# Editing a nanobody against a Pontibacillus tRNA methyltransferase

The target was a tRNA methyltransferase from Pontibacillus.

Target sequence, possibly a single domain: MKKVISQVVKQKIRNLSVHDLLEQSREFNVPLTKSQATEIVAFLKNSNLNPLDEKDRMKALKKLAQITDPKTAQKVNKIFQEMIKENGLSHWF

Starting nanobody, numbered sequentially along the chain: QLQLVESGGGLVQPGGSLRLSCAASGFSIMFYAMAWVRQPHGKGLEYIATISSLFDTTWYSDSVKGRFTISRDNAKNTLYLQMNSLKPEDTAMYYCARLRIVGGLPSITYKGQGTQVTVSS

Co-folded model of the target and the binder:
Amino acid sequence: MKKVISQVVKQKIRNLSVHDLLEQSREFNVPLTKSQATEIVAFLKNSNLNPLDEKDRMKALKKLAQITDPKTAQKVNKIFQEMIKENGLSHWF
Amino acid sequence: QLQLVESGGGLVQPGGSLRLSCAASGFSIMFYAMAWVRQPHGKGLEYIATISSLFDTTWYSDSVKGRFTISRDNAKNTLYLQMNSLKPEDTAMYYCARLRIVGGLPSITYKGQGTQVTVSS
Repeated sequence: MKKVISQVVKQKIRNLSVHDLLEQSREFNVPLTKSQATEIVAFLKNSNLNPLDEKDRMKALKKLAQITDPKTAQKVNKIFQEMIKENGLSHWF
Repeated sequence: QLQLVESGGGLVQPGGSLRLSCAASGFSIMFYAMAWVRQPHGKGLEYIATISSLFDTTWYSDSVKGRFTISRDNAKNTLYLQMNSLKPEDTAMYYCARLRIVGGLPSITYKGQGTQVTVSS
């Protein structure tokens, strides 16, 4: 199960565009500049990280804080943790 | 710009099958929680199937579980609902929807025009 979920998430990262990330940033009220979004997408595509792995996630959050700021990285981490819980729950309705 | 277009509805006998399609434009469905919702005539909207934004985890209402399957083809930017063992109570307008989850609560941010499914002898 963890292996299959990791492959789904990795596939979504491989297909992530700057436009997609900017759309997500607006959806979650995490304002990003086009330049920041470009750097984030480039990092995610070149790093081959697994965001479900704690070490990889910490590496990604450090890079995100460098590209943006620590408050933005903290907000994204909180959003990601909520998304993990949400995606594991089948009783929303 | 953002558009969801449902198709594949129609008249079918009880026990029959239909496959609904939802073509999306203006955004990539692979990054969003998506749903099929239905509205029987004169009644409210009912969530019947969802697919989650990150893990593609699926959920089904008890009324359709085991009979309906939600899926998506990300290359075609299309969401599907395979509907098997159809019953008269499945008669409704079927909508494709993009969801936003806030505090664990879903809301519809975009909904298509719908496609009618009628199950009748």

All structures and outcomes here were computed, and none was confirmed by experiment.

## L54I+T57I

The first mutant changed two residues in the nanobody's CDR2 loop: L54, which lay against target V9, F80 and M83, and T57, which touched target N87. The modelled interface deteriorated relative to the parent, here the starting design. I54 kept M83 and reached target K12 and N87 but lost V9 and F80, while I57 only grazed N87. Branching nearer the backbone may have suited leucine's hydrophobic site poorly, though neither edit was tested alone.

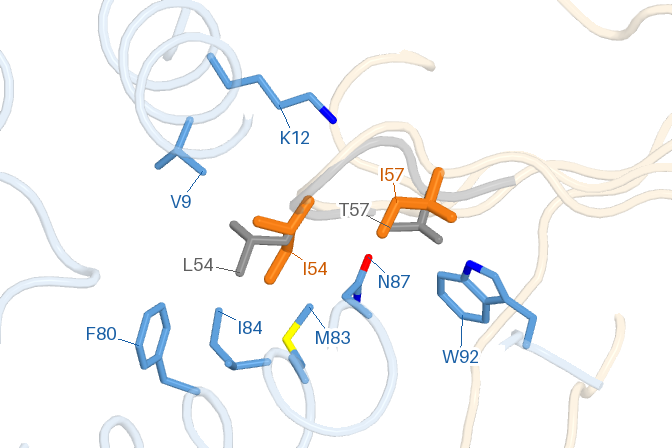
L54I+T57I near target V9, F80, M83 and N87, with old side chains gray, new ones orange and target residues blue. In every panel, a dashed line is a polar contact in that particular model; only those that persist from model to model count as bonds in the text.

## R98G

At the base of CDR3, binder R98 formed a salt bridge with target E27. Replacing it with glycine brought a large predicted loss, and the nanobody could no longer be placed reliably. The charge pair probably anchored the loop, which glycine may also have loosened.

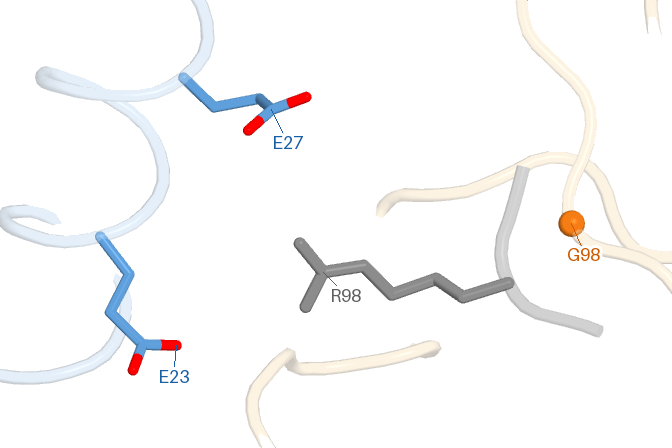
R98G beside target E23 and E27.

## S53E+F55V

In CDR2, S53 made a backbone hydrogen bond with target K12, and F55 rested on target I5, V9, L52, I84 and N87. With glutamate and valine in their places, the modelled interface held about level, and the parent was retained. E53 kept the bond and touched target M83, whereas V55 reached only I5. Binder D56 lost its salt bridge to K12, but new CDR1 contacts with target H19 and E27 may have compensated.

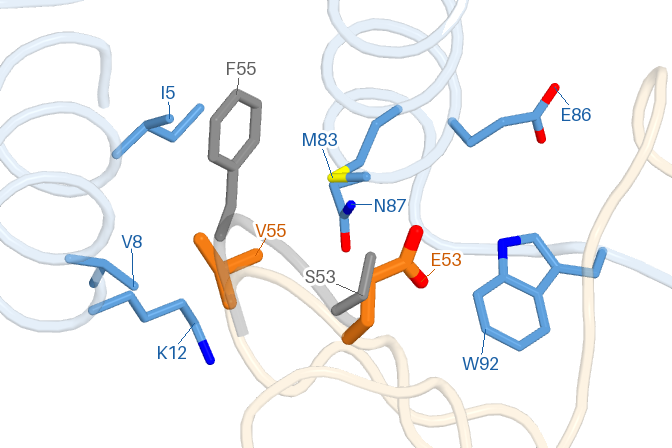
S53E+F55V among target I5, K12, M83 and N87.

## S28G+L54R

This mutant edited S28 in CDR1, hydrogen-bonded to target D20, together with L54 on the target's V9, F80 and M83. The modelled interface deteriorated sharply. No dependable pose emerged. Placing a charge among hydrophobic side chains was a plausible cause, but the missing serine hydroxyl could also have contributed.

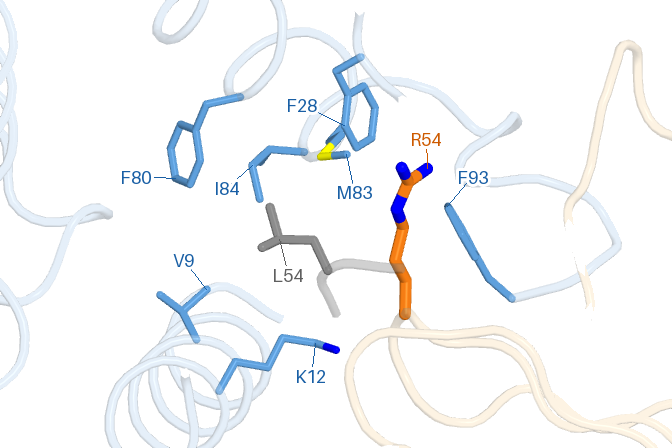
L54R with target V9, K12, F80 and M83.

## S53E

Glutamate alone now replaced binder S53, the backbone partner of target K12. There was no appreciable predicted gain or loss, so the parent stayed. E53 again preserved the bond and touched target M83, suggesting that the site had room for a longer side chain but little use for its charge.

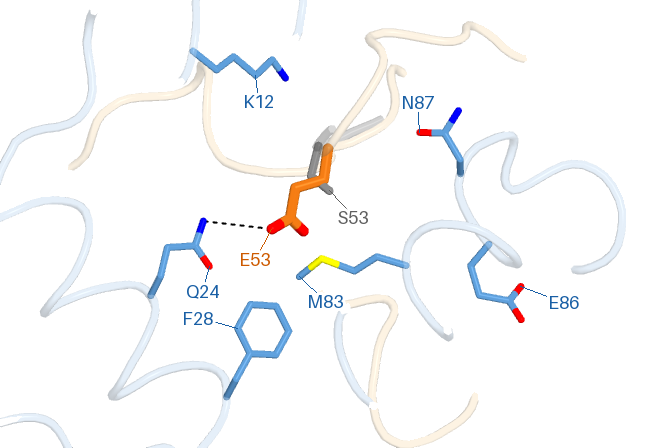
S53E near target K12, M83 and E86.

## S53T+L54K

Binder S53, bonded through the backbone to target K12, became threonine, while L54, against target V9, F80 and M83, became lysine. A large predicted loss followed, leaving the binding geometry unresolved. As with arginine, a charge at position 54 may have been costly to bury, although threonine's share was unknown.

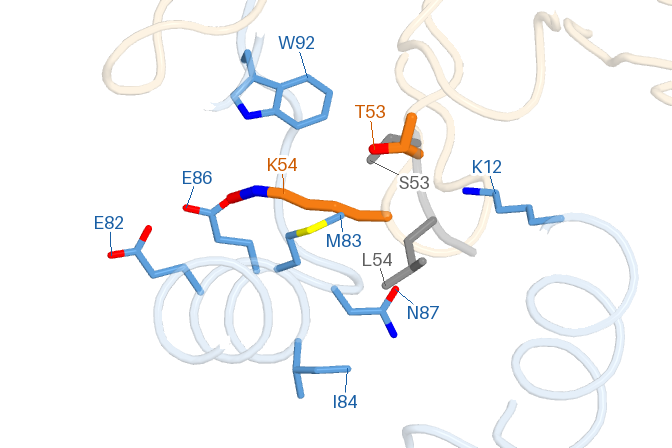
S53T+L54K beside target K12, M83 and N87.

## S53P

Proline was next at binder position 53, where serine shared the backbone hydrogen bond with target K12. The modelled interface deteriorated greatly, and no trustworthy pose was found. Proline lacks an amide hydrogen and restricts backbone angles, so it probably disturbed a loop shape that serine and glutamate both allowed.

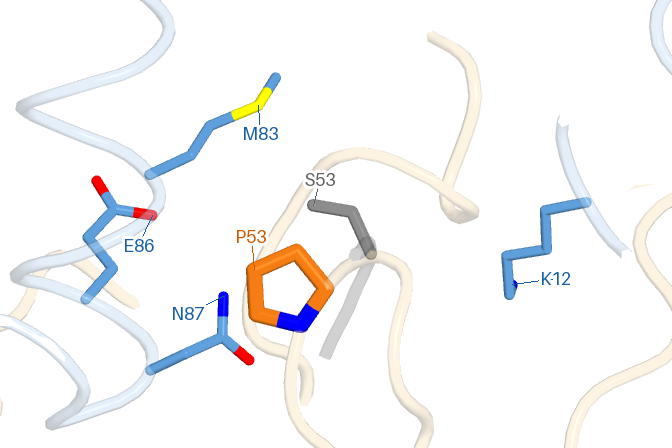
S53P with target K12, M83, E86 and N87.

## F31R

In CDR1, F31 nestled against target K12, L16 and D20 and made a backbone hydrogen bond with target Q24. Arginine here produced a large predicted loss. The mutant's placement was too uncertain to assign contacts. The ring likely supplied a nonpolar fit against L16 and the stem of K12 that a possible charge pair with D20 could not replace.

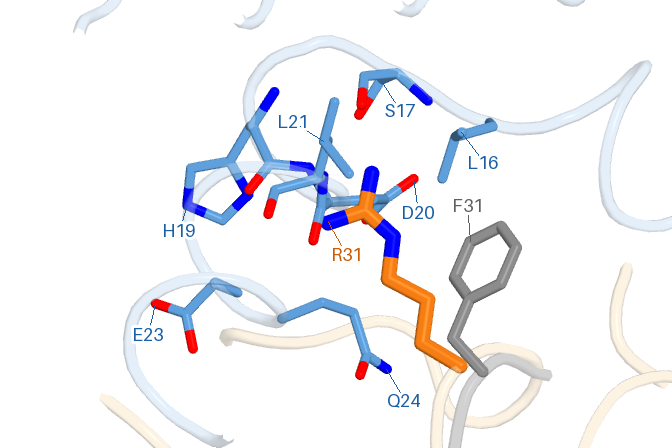
F31R laid onto the parent's pose, near target L16, D20 and Q24.

## Y32K+F55V

Lysine replaced Y32, which leaned on target Q24 from CDR1, and valine replaced F55 on the patch around target I5 and V9. The modelled interface deteriorated. In a shifted pose, K32 formed a salt bridge with target E27, and V55 met target I5, N87 and L89. Elsewhere, CDR1 traded contacts with target N15, L16 and D20 for others with Q24 and E27. That exchange may have outweighed the salt bridge, though it could not be assigned to either edit.

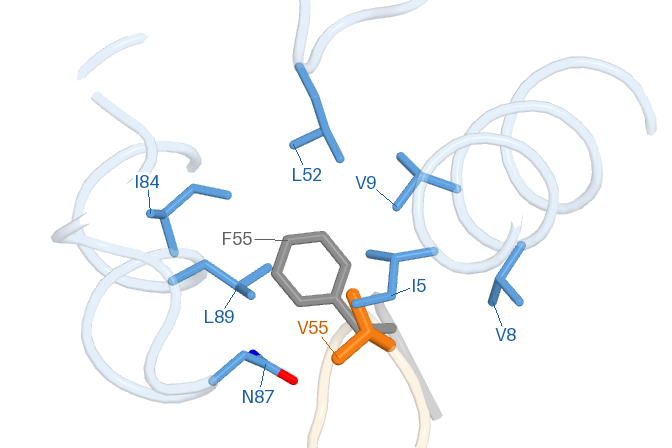
F55V among target I5, V9, N87 and L89.

## F55Y+I101F

Binder F55, on target I5, V9, L52, I84 and N87, became tyrosine, and I101 in CDR3, on target E86 and W92, became phenylalanine. The modelled interface improved, and this mutant became the parent. Y55 gave up I84 but added a backbone hydrogen bond with N87, while F101 retained only E86. Binder S53 now bonded to N87 as well, and L54 pressed against it. This closer engagement of N87 probably explained the gain, for which neither edit could claim sole credit.

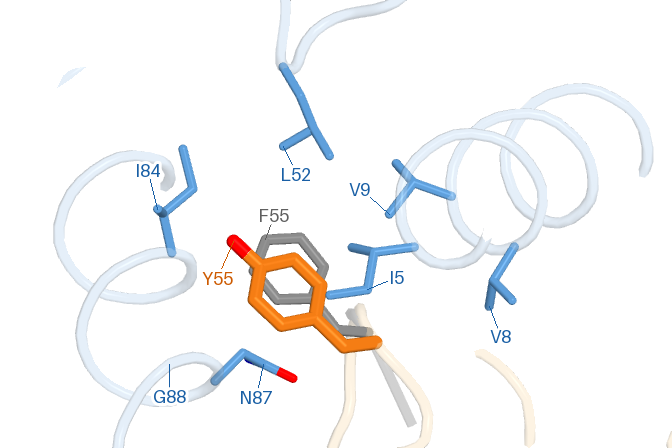
F55Y near target I5, V9, L52 and N87.

## S53G

In the new parent, S53 had backbone hydrogen bonds with target K12 and N87, plus a side-chain bond to N87. Trimming it to glycine gave a predicted loss. The backbone bonds survived, pointing to the missing hydroxyl or added flexibility as the cause. Glutamate had been tolerated in a parent that lacked this side-chain bond.

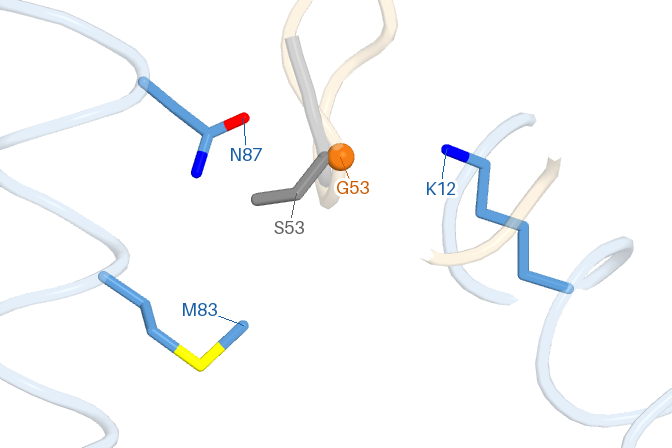
S53G beside target K12, M83 and N87.

## Y55R

Binder Y55 covered target I5, V9, L52 and N87 and shared a backbone hydrogen bond with N87. When it became arginine, the modelled interface deteriorated severely. No reliable arrangement of the complex remained. This largely hydrophobic patch presumably offered little to offset stripping water from a charged group.

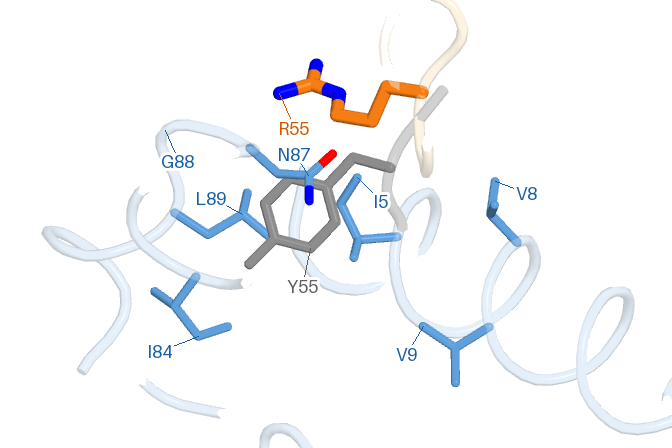
Y55R with target I5, V9, N87 and L89.

## Y32S

Binder Y32, which now both touched and hydrogen-bonded to target Q24, was shortened to serine. The result was a predicted loss. S32 made no lasting contact, and its neighbor F31 left target L16 and D20 for Q24 and M83, while binder S28 lost its bond to D20. The similar disruption in the lysine-bearing mutant suggested that tyrosine helped hold CDR1 in position.

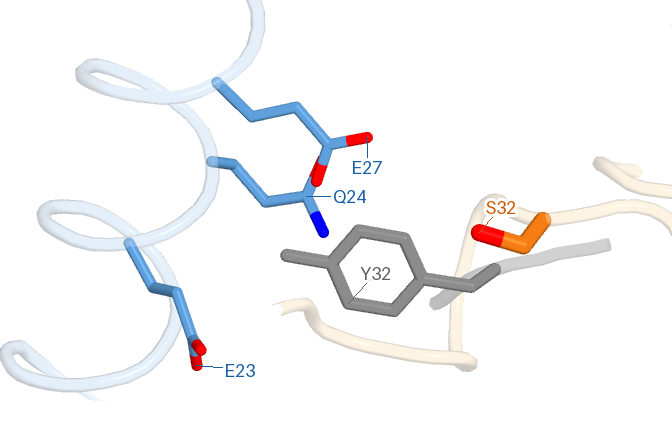
Y32S near target E23, Q24 and E27.

## Y55V

Valine replaced binder Y55, whose ring lay on target I5, V9, L52 and N87. This brought a predicted gain, and the edit was carried forward with F101. V55 kept I5 and N87, including the backbone bond, and the pose shifted. Contacts with target F80 and F93 disappeared, while binder Y32 met target E27, S52 settled against N87, and S53 gained a backbone bond with target E86. The smaller side chain may have permitted this reseating. Valine had brought no gain in either double mutant, so its benefit apparently depended on the surrounding sequence.

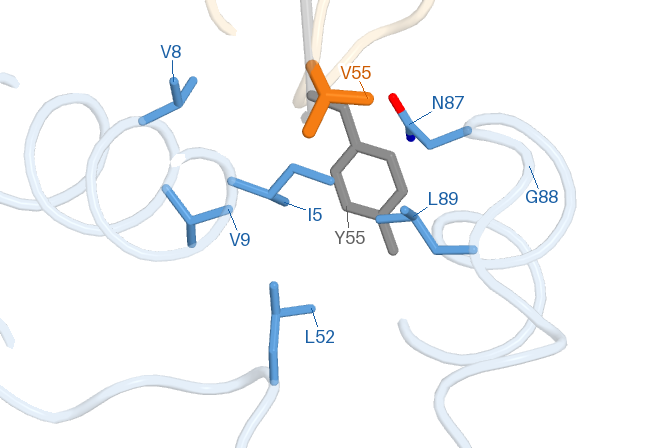
Y55V among target I5, V9, N87 and L89.

## G103R+P106S

Both edits fell in CDR3, where G103 made a backbone hydrogen bond with target E82 and P106 no longer had a consistent partner. The modelled interface improved, making this mutant the parent. R103 kept the backbone bond without forming a salt bridge, and S106 found no regular contact. Binder L54 gained target K12, and V55 exchanged target I5 for L89. The edited residues' own contacts did not explain the gain.

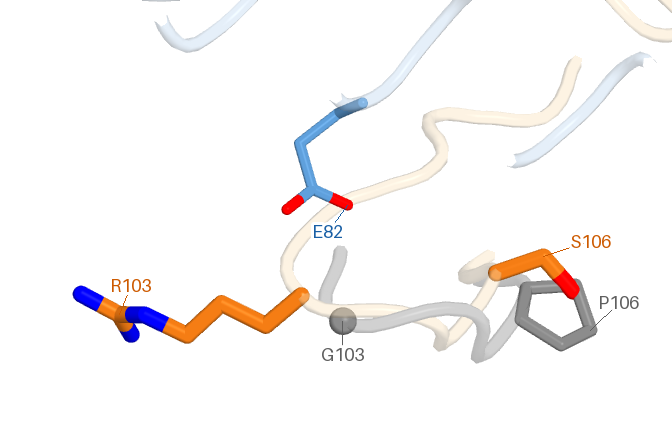
G103R+P106S with target E82.

## S52F

In CDR2, S52 sat against target N87 and hydrogen-bonded to it. Substituting phenylalanine led to a large predicted loss, and the parent stood. The mutant had no well-defined pose. The ring could not replace the hydroxyl's bond and probably crowded the loop's close approach to N87.

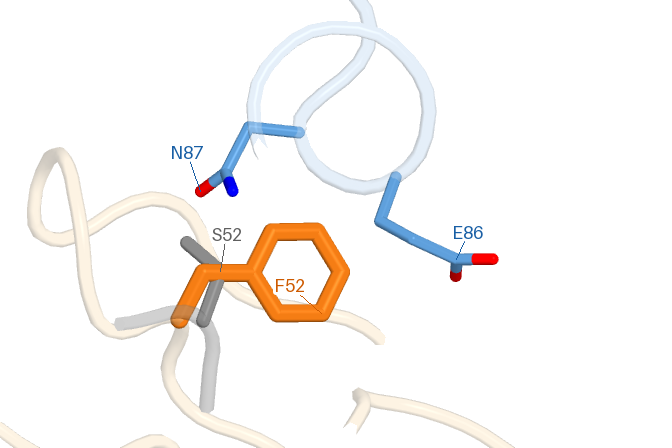
S52F beside target E86 and N87.

## The final design and what the target favors

The best design carried F55V+I101F+G103R+P106S, a large predicted gain over the start, with a confidently modelled interface.

Final sequence: QLQLVESGGGLVQPGGSLRLSCAASGFSIMFYAMAWVRQPHGKGLEYIATISSLVDTTWYSDSVKGRFTISRDNAKNTLYLQMNSLKPEDTAMYYCARLRFVRGLSSITYKGQGTQVTVSS

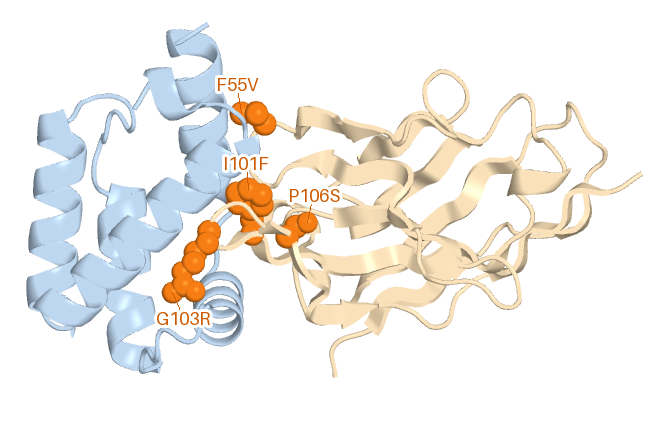
The whole final complex, with the target pale blue, the binder pale orange and side chains that differ from the start as orange spheres.

The predictions favored a binder that engaged the target's helices with all three loops. In CDR1, they preferred aromatic residues, with F31 against target K12, L16 and D20 and Y32 against target Q24 and E27, alongside the bond from binder S28 to D20. In CDR2, they favored small hydrogen-bonding serines at 52 and 53 around target N87, leucine at 54 against target V8, V9 and K12, and an uncharged residue at 55, where valine did best once F101 was present.

In CDR3, the predictions favored keeping R98, finally paired with target E23 and E27. Binder F101 lay on target K85 and E86, and R103 bonded through the backbone to target E82, though neither edit was tested alone. The changes to avoid were positive charge at binder positions 31 and 55, and probably 54, bulk at 52, proline or glycine at 53, and removal of the ring at 32 or the arginine at 98.